Side-chain recognition between a minibinder and citrate lyase holo-[acyl-carrier protein] synthase

The target is citrate lyase holo-[acyl-carrier protein] synthase from Eubacteriales, or possibly one domain of it. Its site spans helices, strands and loops, and mixes hydrophobic patches with charged side chains, many of them arginines.

Target sequence: MGVSFKGEEQNLQDILASRDQRVQIQQYFLERYKSSLISYKLNIPGPIKYSSLIKHIFDDGLLTAKNKLTEASVEIIDEKVLYKNSGPEYFAAFKGTTSLIKEITTVIEETHPLGRLFDFDILDLEGNQLSRQQIGREPRKCLMCEKNAFECGRSRNHSVDELIDYIEKIALTYFNGKSI

Starting minibinder, 71 residues: MSIDELYEIAPEGLKDGVRFFKYAVESGGEDRDYIDSAIEYLKELREELKDSPLAQAIIDFLIAILRRLKQ

Backbone model:
């Protein structure tokens, strides 16, 4: 596996602690800035949530999102990035309509070659997450097939190892294409 | 108790529920549609296994954790 997914395995306690930290940071941003919030992380299966490849995937999605927000003249009030073993995370308070930001980030998730790995949560002033259905978009699908992840797992269509191998393949293809 | 230890002690009819729970945790809890589907599966299984106090306790524990992951 070399450098691609080499990292420390995360257990249930690690994941729950990370979730508590995420909620605390989200609440801090919402209370301090009284504005809508972007909460960005990756949706990658398996117990390794941080590696050099995962960092590259995350950074690419972040740069893509920030470029699109700049093109739309969205003002970022404050932002924070964390590179943790439980997974990289990004938080940004912004001024603008939450539905516009949700649409921009959903298009990234649907069209970027690695977009199915990106998870952009958009929170309103009350801390409620906007869903894709609220902006007229379809729910997220499995990485490798037309089914959602639960249906895929219930049918045993793809193992976690197959999903990880697929992620490595598409990420290496994407990054190799960029360096040309 | 690890998730693998939980899988080993779980009644046979509950083992798929534990497998779905493990996937949710190891995916970092980021797919909320997955978690909702897993919770609904576990609620149905809870009714099927209503005569097993051990299964009831395990199911309630799994659902509580899955709800916490959705935060």
């Amino acid at each position: 596996m070399g450098v691609s997914f080499k990292g420390e395995e995360q257990n249930l306690q690690d994941i729950l602690a990370s979730r508590d930290q995420r909620v605390q940071i989200q609440q801090y941003f919402l209370e301090r800035y009284k504005s809508s919030l972007i909460s960005y992380k990756l949706n990658i299966p398996g117990p390794i949530k941080y590696s050099s490849l995962i960092k590259h995937i995350f950074d690419d999605g972040l740069l893509t999102a920030k470029n699109k927000l700049t093109e739309a003249s969205v003002e970022i009030i404050d932002e924070k990035v964390l590179y943790k073993n439980s997974g990289p995370e990004y938080f940004a308070a912004f001024k603008g309509t939450t539905s516009l930001i949700k649409e921009i980030t959903t298009v990234i998730e649907e069209t970027h070659p690695l977009g199915r790995l990106f998870d952009f949560d958009i929170l309103d002033l009350e801390g409620n997450q906007l869903s894709r259905q609220q902006i007229g978009r379809e729910p997220r699908k499995c990485l490798m097939c037309e089914k959602n992840a639960f249906e895929c797992g219930r049918s045993r269509n793809h193992s976690v190892d197959e999903l990880i191998d697929y992620i490595e393949k598409i990420a290496l293809t994407y990054f190799n294409g960029k360096s040309i | 108790m690890s998730i693998d230890e939980l899988y080993e002690i779980a009644p046979e009819g509950l083992k798929d529920g534990v497998r779905f729970f493990k996937y949710a945790v190891e995916s970092g809890g980021e797919d909320r549609d997955y978690i909702d589907s897993a919770i609904e599966y576990l609620k149905e299984l809870r009714e099927e296994l209503k005569d097993s106090p051990l299964a009831q306790a395990i199911i309630d524990f799994l659902i509580a954790i899955l709800r916490r992951l959705k935060q």

All structures and binding changes here come from a model's assessment of each variant's interface, and none is measured.

In the starting design, helices 2 and 3 of the binder lie against the region around target Phe150, Arg154 and Arg156. The loop between them reaches target Arg19 and Arg22, and helix 4 rests on target Leu12 and Leu16. Each variant is made from the parent, meaning the best design so far, and is compared with it. Edited residues always belong to the binder.

The first variant changes Tyr23 to Ile and Glu30 to Ser. Tyr23, in helix 2, lies against target Pro45, Val160 and Leu163, while Glu30, in the loop, forms salt bridges with target Arg19 and Arg22. The result is a large predicted loss, and the binder can no longer be placed reliably. Losing the ring, the charge or both could be responsible.

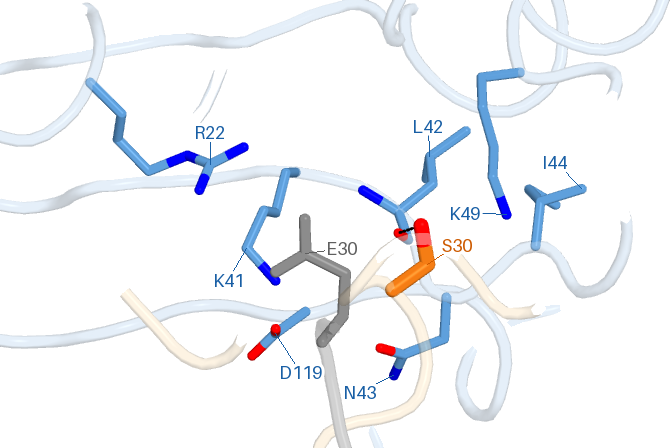
Glu30 to Ser, with the old side chain gray, the new one orange and target residues, including Arg22, Lys41 and Asn43, blue. Here and below, any dashes link polar atoms that lie close in one sampled model; the description keeps to bonds found in a majority of the models.

Another variant combines Asp16 to Gly, Asp31 to Thr and Gln71 to Met. Asp16, in helix 2, pairs with target Arg156, whereas Asp31 in the loop and Gln71 at the chain's end only graze the target. It ranks about level with the parent, which is retained. The salt bridge disappears and the binder shifts, bringing its Phe20 and Tyr23 against target Arg156, while the Met71 backbone hydrogen-bonds to target Arg19. The new contacts may offset the lost ones.

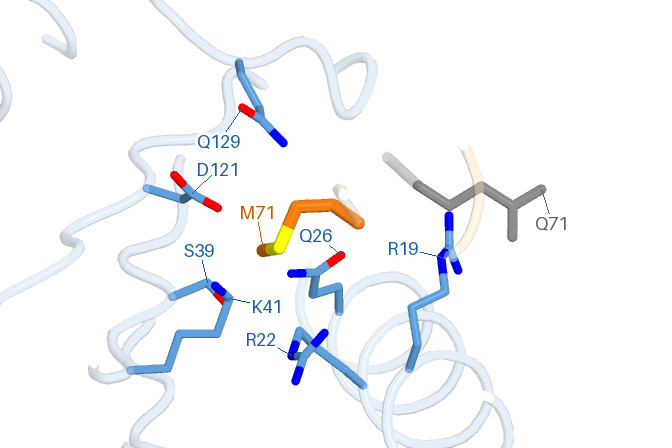
Gln71 to Met, with target Arg19, Arg22 and Gln26.

Tyr34 to Asp replaces a helix 3 ring that rests on target Ala149 and Phe150. This edit is expected to hurt severely, and no dependable bound arrangement emerges. A short carboxylate is costly to remove from water and probably cannot cover this nonpolar patch as the ring does.

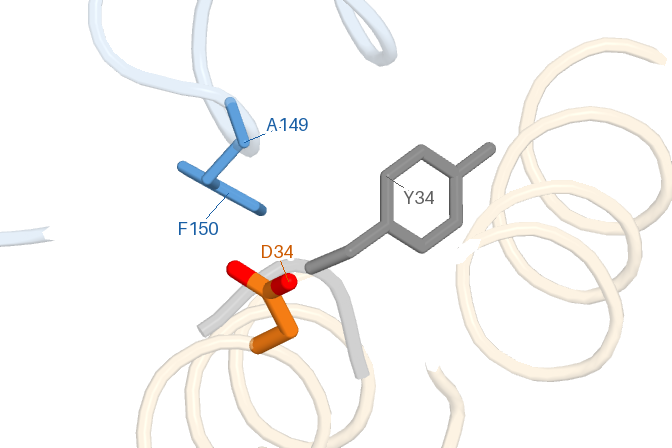
Tyr34 to Asp, with target Ala149 and Phe150.

Glu30 to Tyr alters the loop residue that pairs with target Arg19 and Arg22 and lies against target Lys41 and Asn43. The variant ranks lower. Tyrosine only brushes target Asn43 and forms no salt bridge, suggesting that aromatic bulk is a poor substitute for negative charge among these basic residues.

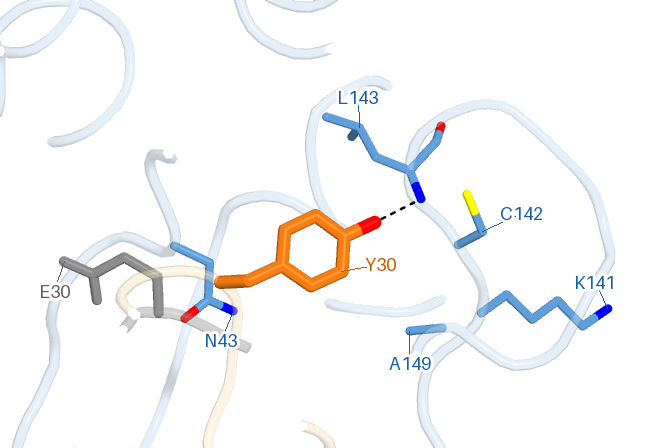
Glu30 to Tyr, with the old binder laid onto the new pose near target Asn43, Leu143 and Ala149.

Glu26 to Tyr changes a helix 2 residue whose backbone hydrogen-bonds to target Gly46 and Lys49. The prediction is essentially unchanged, and the edit is not kept. Tyrosine retains the bond to target Lys49, lies against target Gly46 and Pro47, and bonds to the backbone of target Gln10. A position that works largely through its main chain may have some freedom in its side chain.

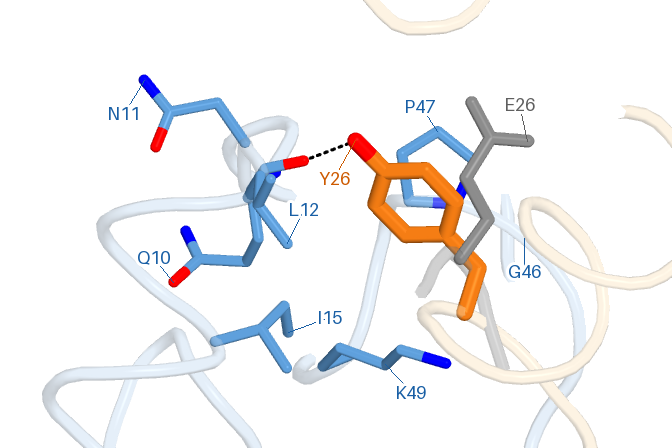
Glu26 to Tyr, with target Gln10, Gly46, Pro47 and Lys49.

The next variant joins Phe20 to Val, Glu26 to Gln and Tyr34 to Asp. Phe20, in helix 2, touches target Phe150 and Arg154, Glu26 meets target Gly46 and Lys49, and Tyr34 covers target Ala149 and Phe150. It ranks far lower, with no reliable placement on the target. Asp34 does this alone, so little can be learned about the other edits.

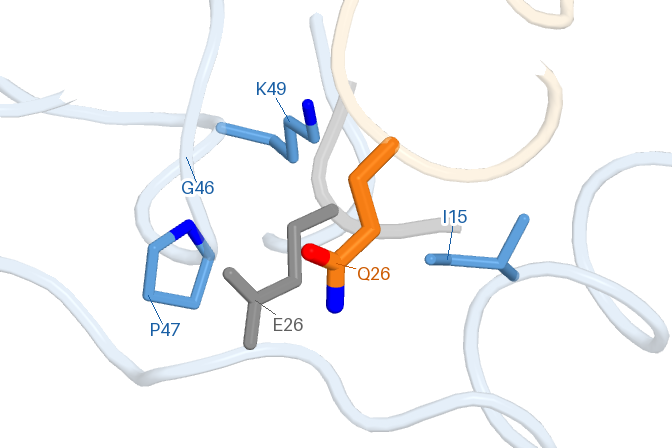
Glu26 to Gln, with target Ile15, Gly46, Pro47 and Lys49.

Asp16 to Glu and Lys43 to Arg both conserve charge. Asp16 pairs with target Arg156, while Lys43, in helix 3, has no lasting contact with the target. The variant outperforms the parent in silico, and both edits carry forward. Glu16 keeps the salt bridge and Arg43 stays off the interface. Binder Phe20 and Tyr23 settle against target Gly153, with Tyr23 also reaching target Arg156. The longer acid may allow helix 2 to reseat, although neither edit is tested alone.

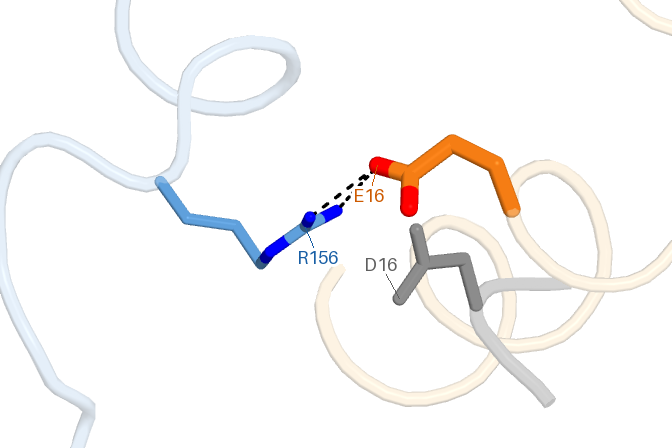
Asp16 to Glu, with target Arg156.

In helix 4, Leu69 to Ile accompanies Lys70 to Leu. Leu69 touches target Leu12 and Leu16 and bonds through its backbone to target Arg19, which Lys70 only skims. The pair gives a large predicted loss. Ile69 keeps those contacts except for target Leu12, but the binder shifts and its Phe20 leaves target Phe150. Branching nearer the backbone may fit the leucine patch poorly, or the loss of the lysine may matter.

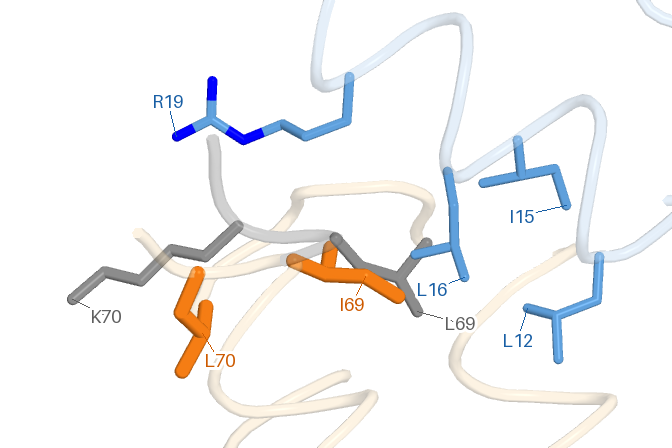
Leu69 to Ile and Lys70 to Leu, with target Leu12, Ile15, Leu16 and Arg19.

Tyr23 to Trp is paired with Glu30 to Tyr. In this parent, Tyr23 lies against target Gly153, Arg156, His158 and Val160, and Glu30 still bridges to target Arg19 and Arg22. The variant underperforms in silico. Tryptophan preserves a hydrogen bond to the backbone of target His158 but loses target Val160, and Tyr30 merely rests on target Asn43. The missing salt bridges are a plausible cause, as with Tyr30 alone.

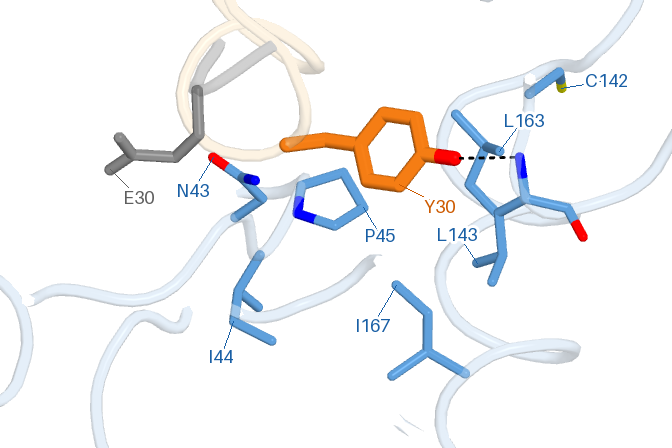
Glu30 to Tyr, with the old binder laid onto the new pose near target Asn43, Pro45 and Leu143.

Gly29 to Met adds a side chain to a loop residue whose backbone hydrogen-bonds to target Arg19 and Asn43. The edit is expected to help, and it joins the parent. Methionine lies against target Asn43 and Leu143. Its flexible, nonpolar chain probably covers surface that glycine leaves open, repaying the loss of the backbone bonds.

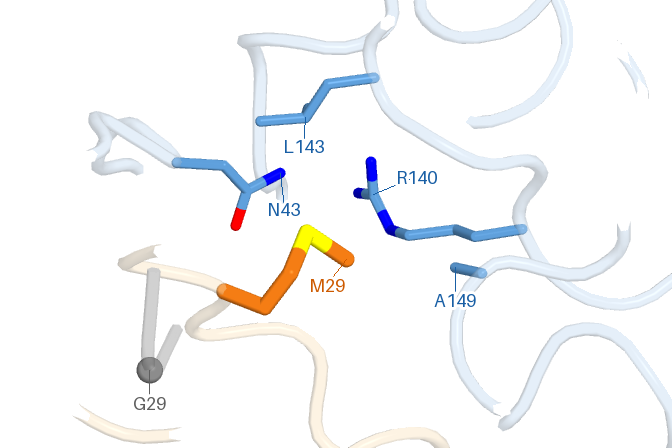
Gly29 to Met, with target Asn43, Arg140, Leu143 and Ala149.

A further variant changes Glu16 to Ala, Arg32 to Met and Tyr34 to Gln. Glu16 pairs with target Arg156, Arg32 in helix 3 hydrogen-bonds to target Gln129, and Tyr34 covers target Ala149 and Phe150. It ranks far lower. Ala16 makes no lasting contact, Met32 touches target Gln129 and Ser131 without the hydrogen bond, and Gln34 misses target Phe150. Binder Met29 also loses its packing. The outcome fits a need for the ring at position 34, though all the edits may contribute.

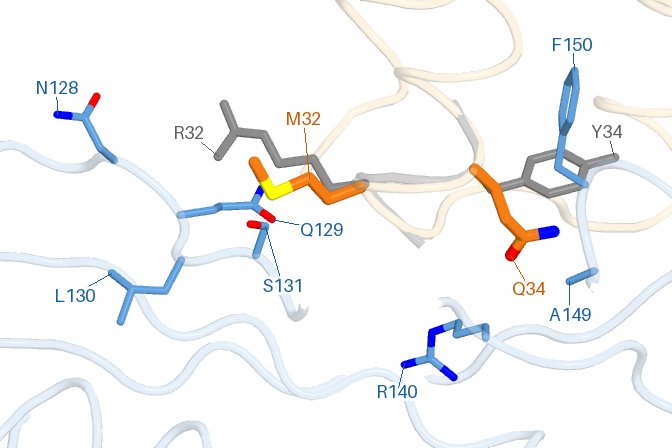
Arg32 to Met and Tyr34 to Gln, with target Gln129, Ser131, Ala149 and Phe150.

Asp33 to Leu and Ala38 to Val make helix 3 more hydrophobic. Asp33 lightly touches target Ser131 and Arg132, and Ala38 just reaches target Phe150. The outcome is a predicted loss. Leu33 now rests on target Ser131 and Val38 on target Phe150, while binder Arg19 loses its packing against target Arg156. These contacts do not clearly explain the result.

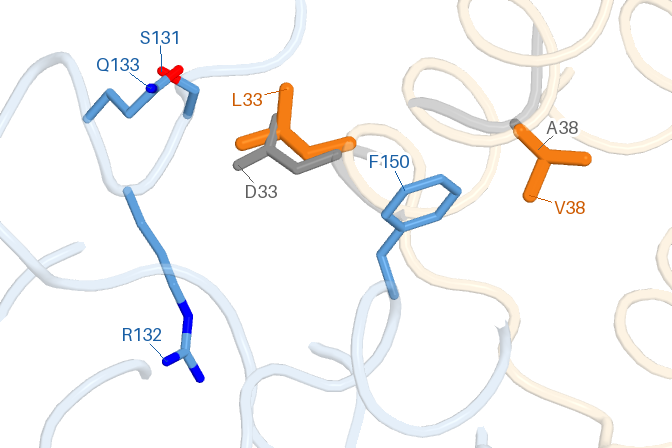
Asp33 to Leu and Ala38 to Val, with target Ser131, Arg132 and Phe150.

In helix 2, Arg19 to Tyr comes with Glu26 to Leu. Binder Arg19 lies against target Arg156 despite their like charges, and Glu26 shares a backbone hydrogen bond with target Gly46. The edits are expected to hurt greatly. Both new residues keep those partners, but elsewhere binder Tyr23 loses target Arg156, binder Met29 loses target Leu143, and binder Glu30 loses its bridge to target Arg19. Any benefit from relieving the repulsion seems to be outweighed by this wider disturbance.

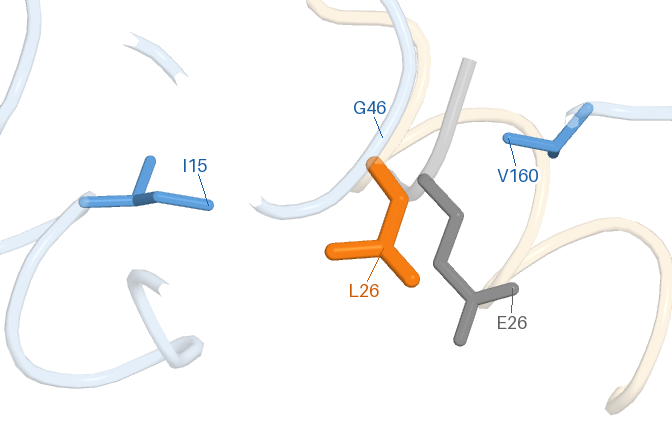
Glu26 to Leu, with target Ile15, Gly46 and Val160.

Glu30 to Tyr is next combined with Asp33 to Glu. Glu30 holds target Arg19 and Arg22, while Asp33 sits at the edge of target Ser131 and Arg132. The variant ranks lower. Tyr30 finds target Ile15, and Glu33 only grazes target Pro139 and Arg140. A nonpolar contact apparently does not make up for the lost salt bridges.

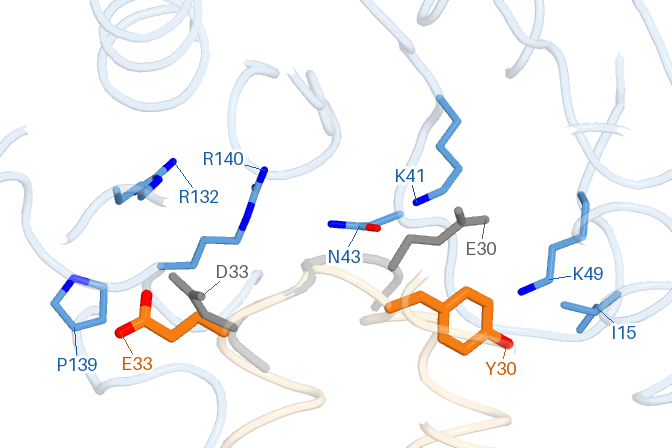
Glu30 to Tyr and Asp33 to Glu, with target Ile15, Lys41, Asn43, Arg132 and Arg140.

Gly28 to Glu places an acid where the binder's loop passes lightly over target Leu42 through Pro45 and Lys49. It underperforms by a wide margin in silico. Glu28 meets target Asn43, while binder Met29 loses target Asn43 and Leu143, and binder Glu30 loses its backbone bond to the same asparagine. Glycine's small size or backbone freedom probably lets its neighbours sit in place.

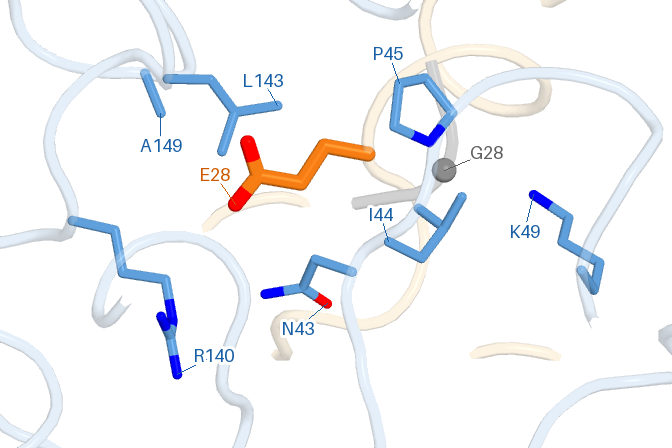
Gly28 to Glu, with target Asn43, Ile44, Pro45 and Leu143.

Another variant carries Gly28 to Glu with Ala38 to Met and Gln71 to Asn. Gly28 skims the target loop around Asn43, Ala38 borders target Phe150, and Gln71 touches target Val23 and bonds through its backbone to target Arg22. This is a predicted loss, though smaller than with Glu28 alone. Glu28 has no lasting partner, Asn71 keeps the old contacts, and binder Met29 again loses its packing. Met38 lies against target Phe150 and may compensate in part, but its effect is not isolated.

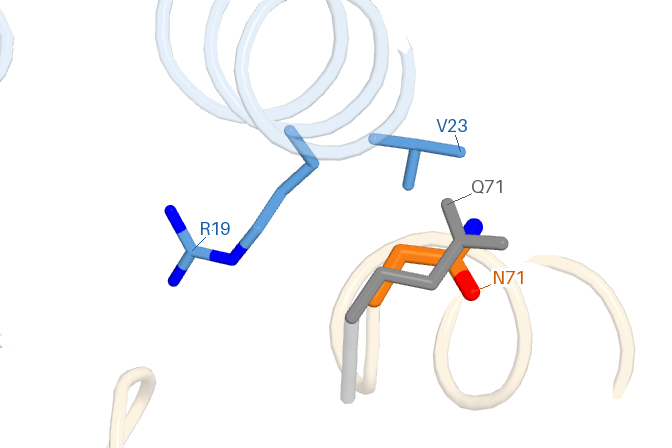
Gln71 to Asn, with target Arg19 and Val23.

Ile9 to Arg changes a helix 1 residue with no persistent target contact. The variant ranks about the same, and the parent stays. Arginine also remains off the interface, which probably explains the indifference, although binder Arg32 loses its hydrogen bond to target Gln129.

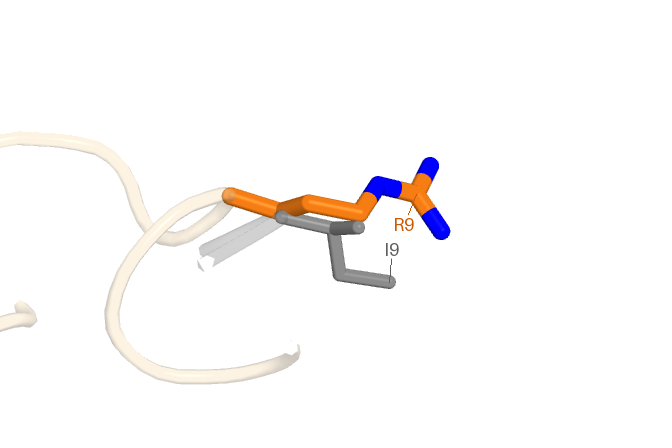
Ile9 to Arg, with no target residue close enough to be drawn.

Glu16 to Asp, Ala24 to Leu and Ser37 to Gly are made together. Glu16 pairs with target Arg156, Ala24 in helix 2 has no regular target partner, and Ser37 in helix 3 touches target Phe150. The variant ranks higher and becomes the parent. Asp16 now bridges to both target Arg154 and Arg156, Leu24 stays off the interface, and Gly37 only brushes target Phe150. Binder Tyr41 gains a hydrogen bond to target Arg154, and binder Val25 and Ile65 reach target Leu12 and Leu16, respectively. Asp16 pairs only with target Arg156 in the starting design, so its added reach probably reflects how the other accumulated edits seat the helices. No single edit can take the credit.

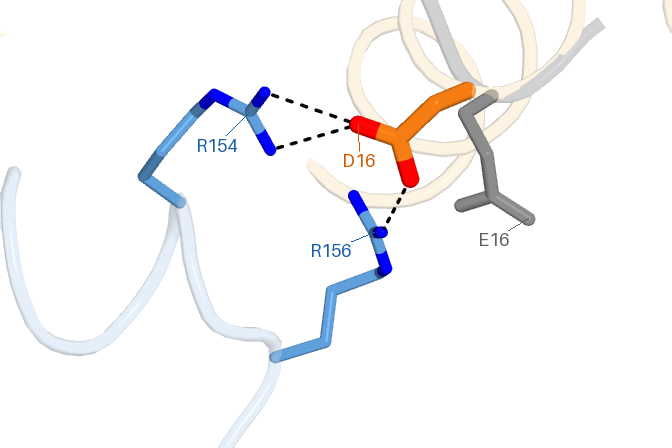
Glu16 to Asp, with target Arg154 and Arg156.

This variant is the best overall, a large predicted gain over the start. With position 16 back at aspartate, its net edits are Ala24 to Leu, Gly29 to Met, Ser37 to Gly and Lys43 to Arg, and its interface is modelled with confidence.

Final sequence: MSIDELYEIAPEGLKDGVRFFKYLVESGMEDRDYIDGAIEYLRELREELKDSPLAQAIIDFLIAILRRLKQ

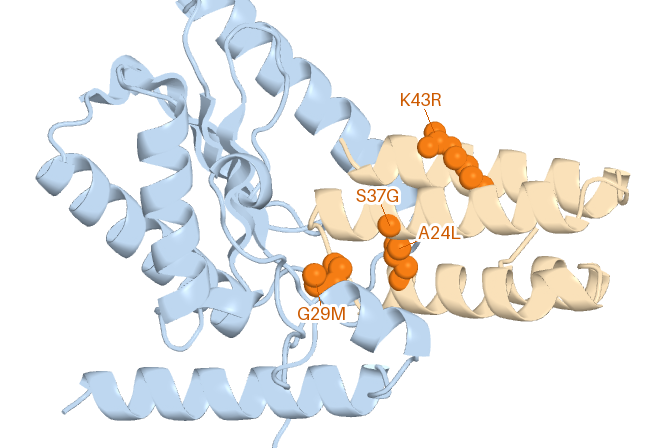
The whole final complex, with the target pale blue, the binder pale orange and side chains that differ from the start as orange spheres.

The predictions favor a binder that meets this target's arginines with acids and its nonpolar patches with well-fitted hydrophobic side chains. The clearest evidence, from single edits, supports Glu30 facing target Arg19 and Arg22, an aromatic Tyr34 over target Ala149 and Phe150, and a flexible Met29 against target Asn43 and Leu143, with binder Gly28 beside it. An acid at binder position 16 suits target Arg154 and Arg156, although one variant does without it at no apparent cost. With less direct support, the predictions favor rings at binder positions 20, 23 and 41 along the target surface from Phe150 to Val160, and aliphatic residues at positions 25, 65 and 69 on the patch formed by target Leu12 and Leu16.

They disfavor trading the charge at binder position 30 for bulk, putting a smaller polar residue at 34, or placing glutamate at 28. Added hydrophobic contact and the removal of a like-charge pair give no assurance of a predicted gain, and an edit that looks harmless locally can cost contacts elsewhere in the interface.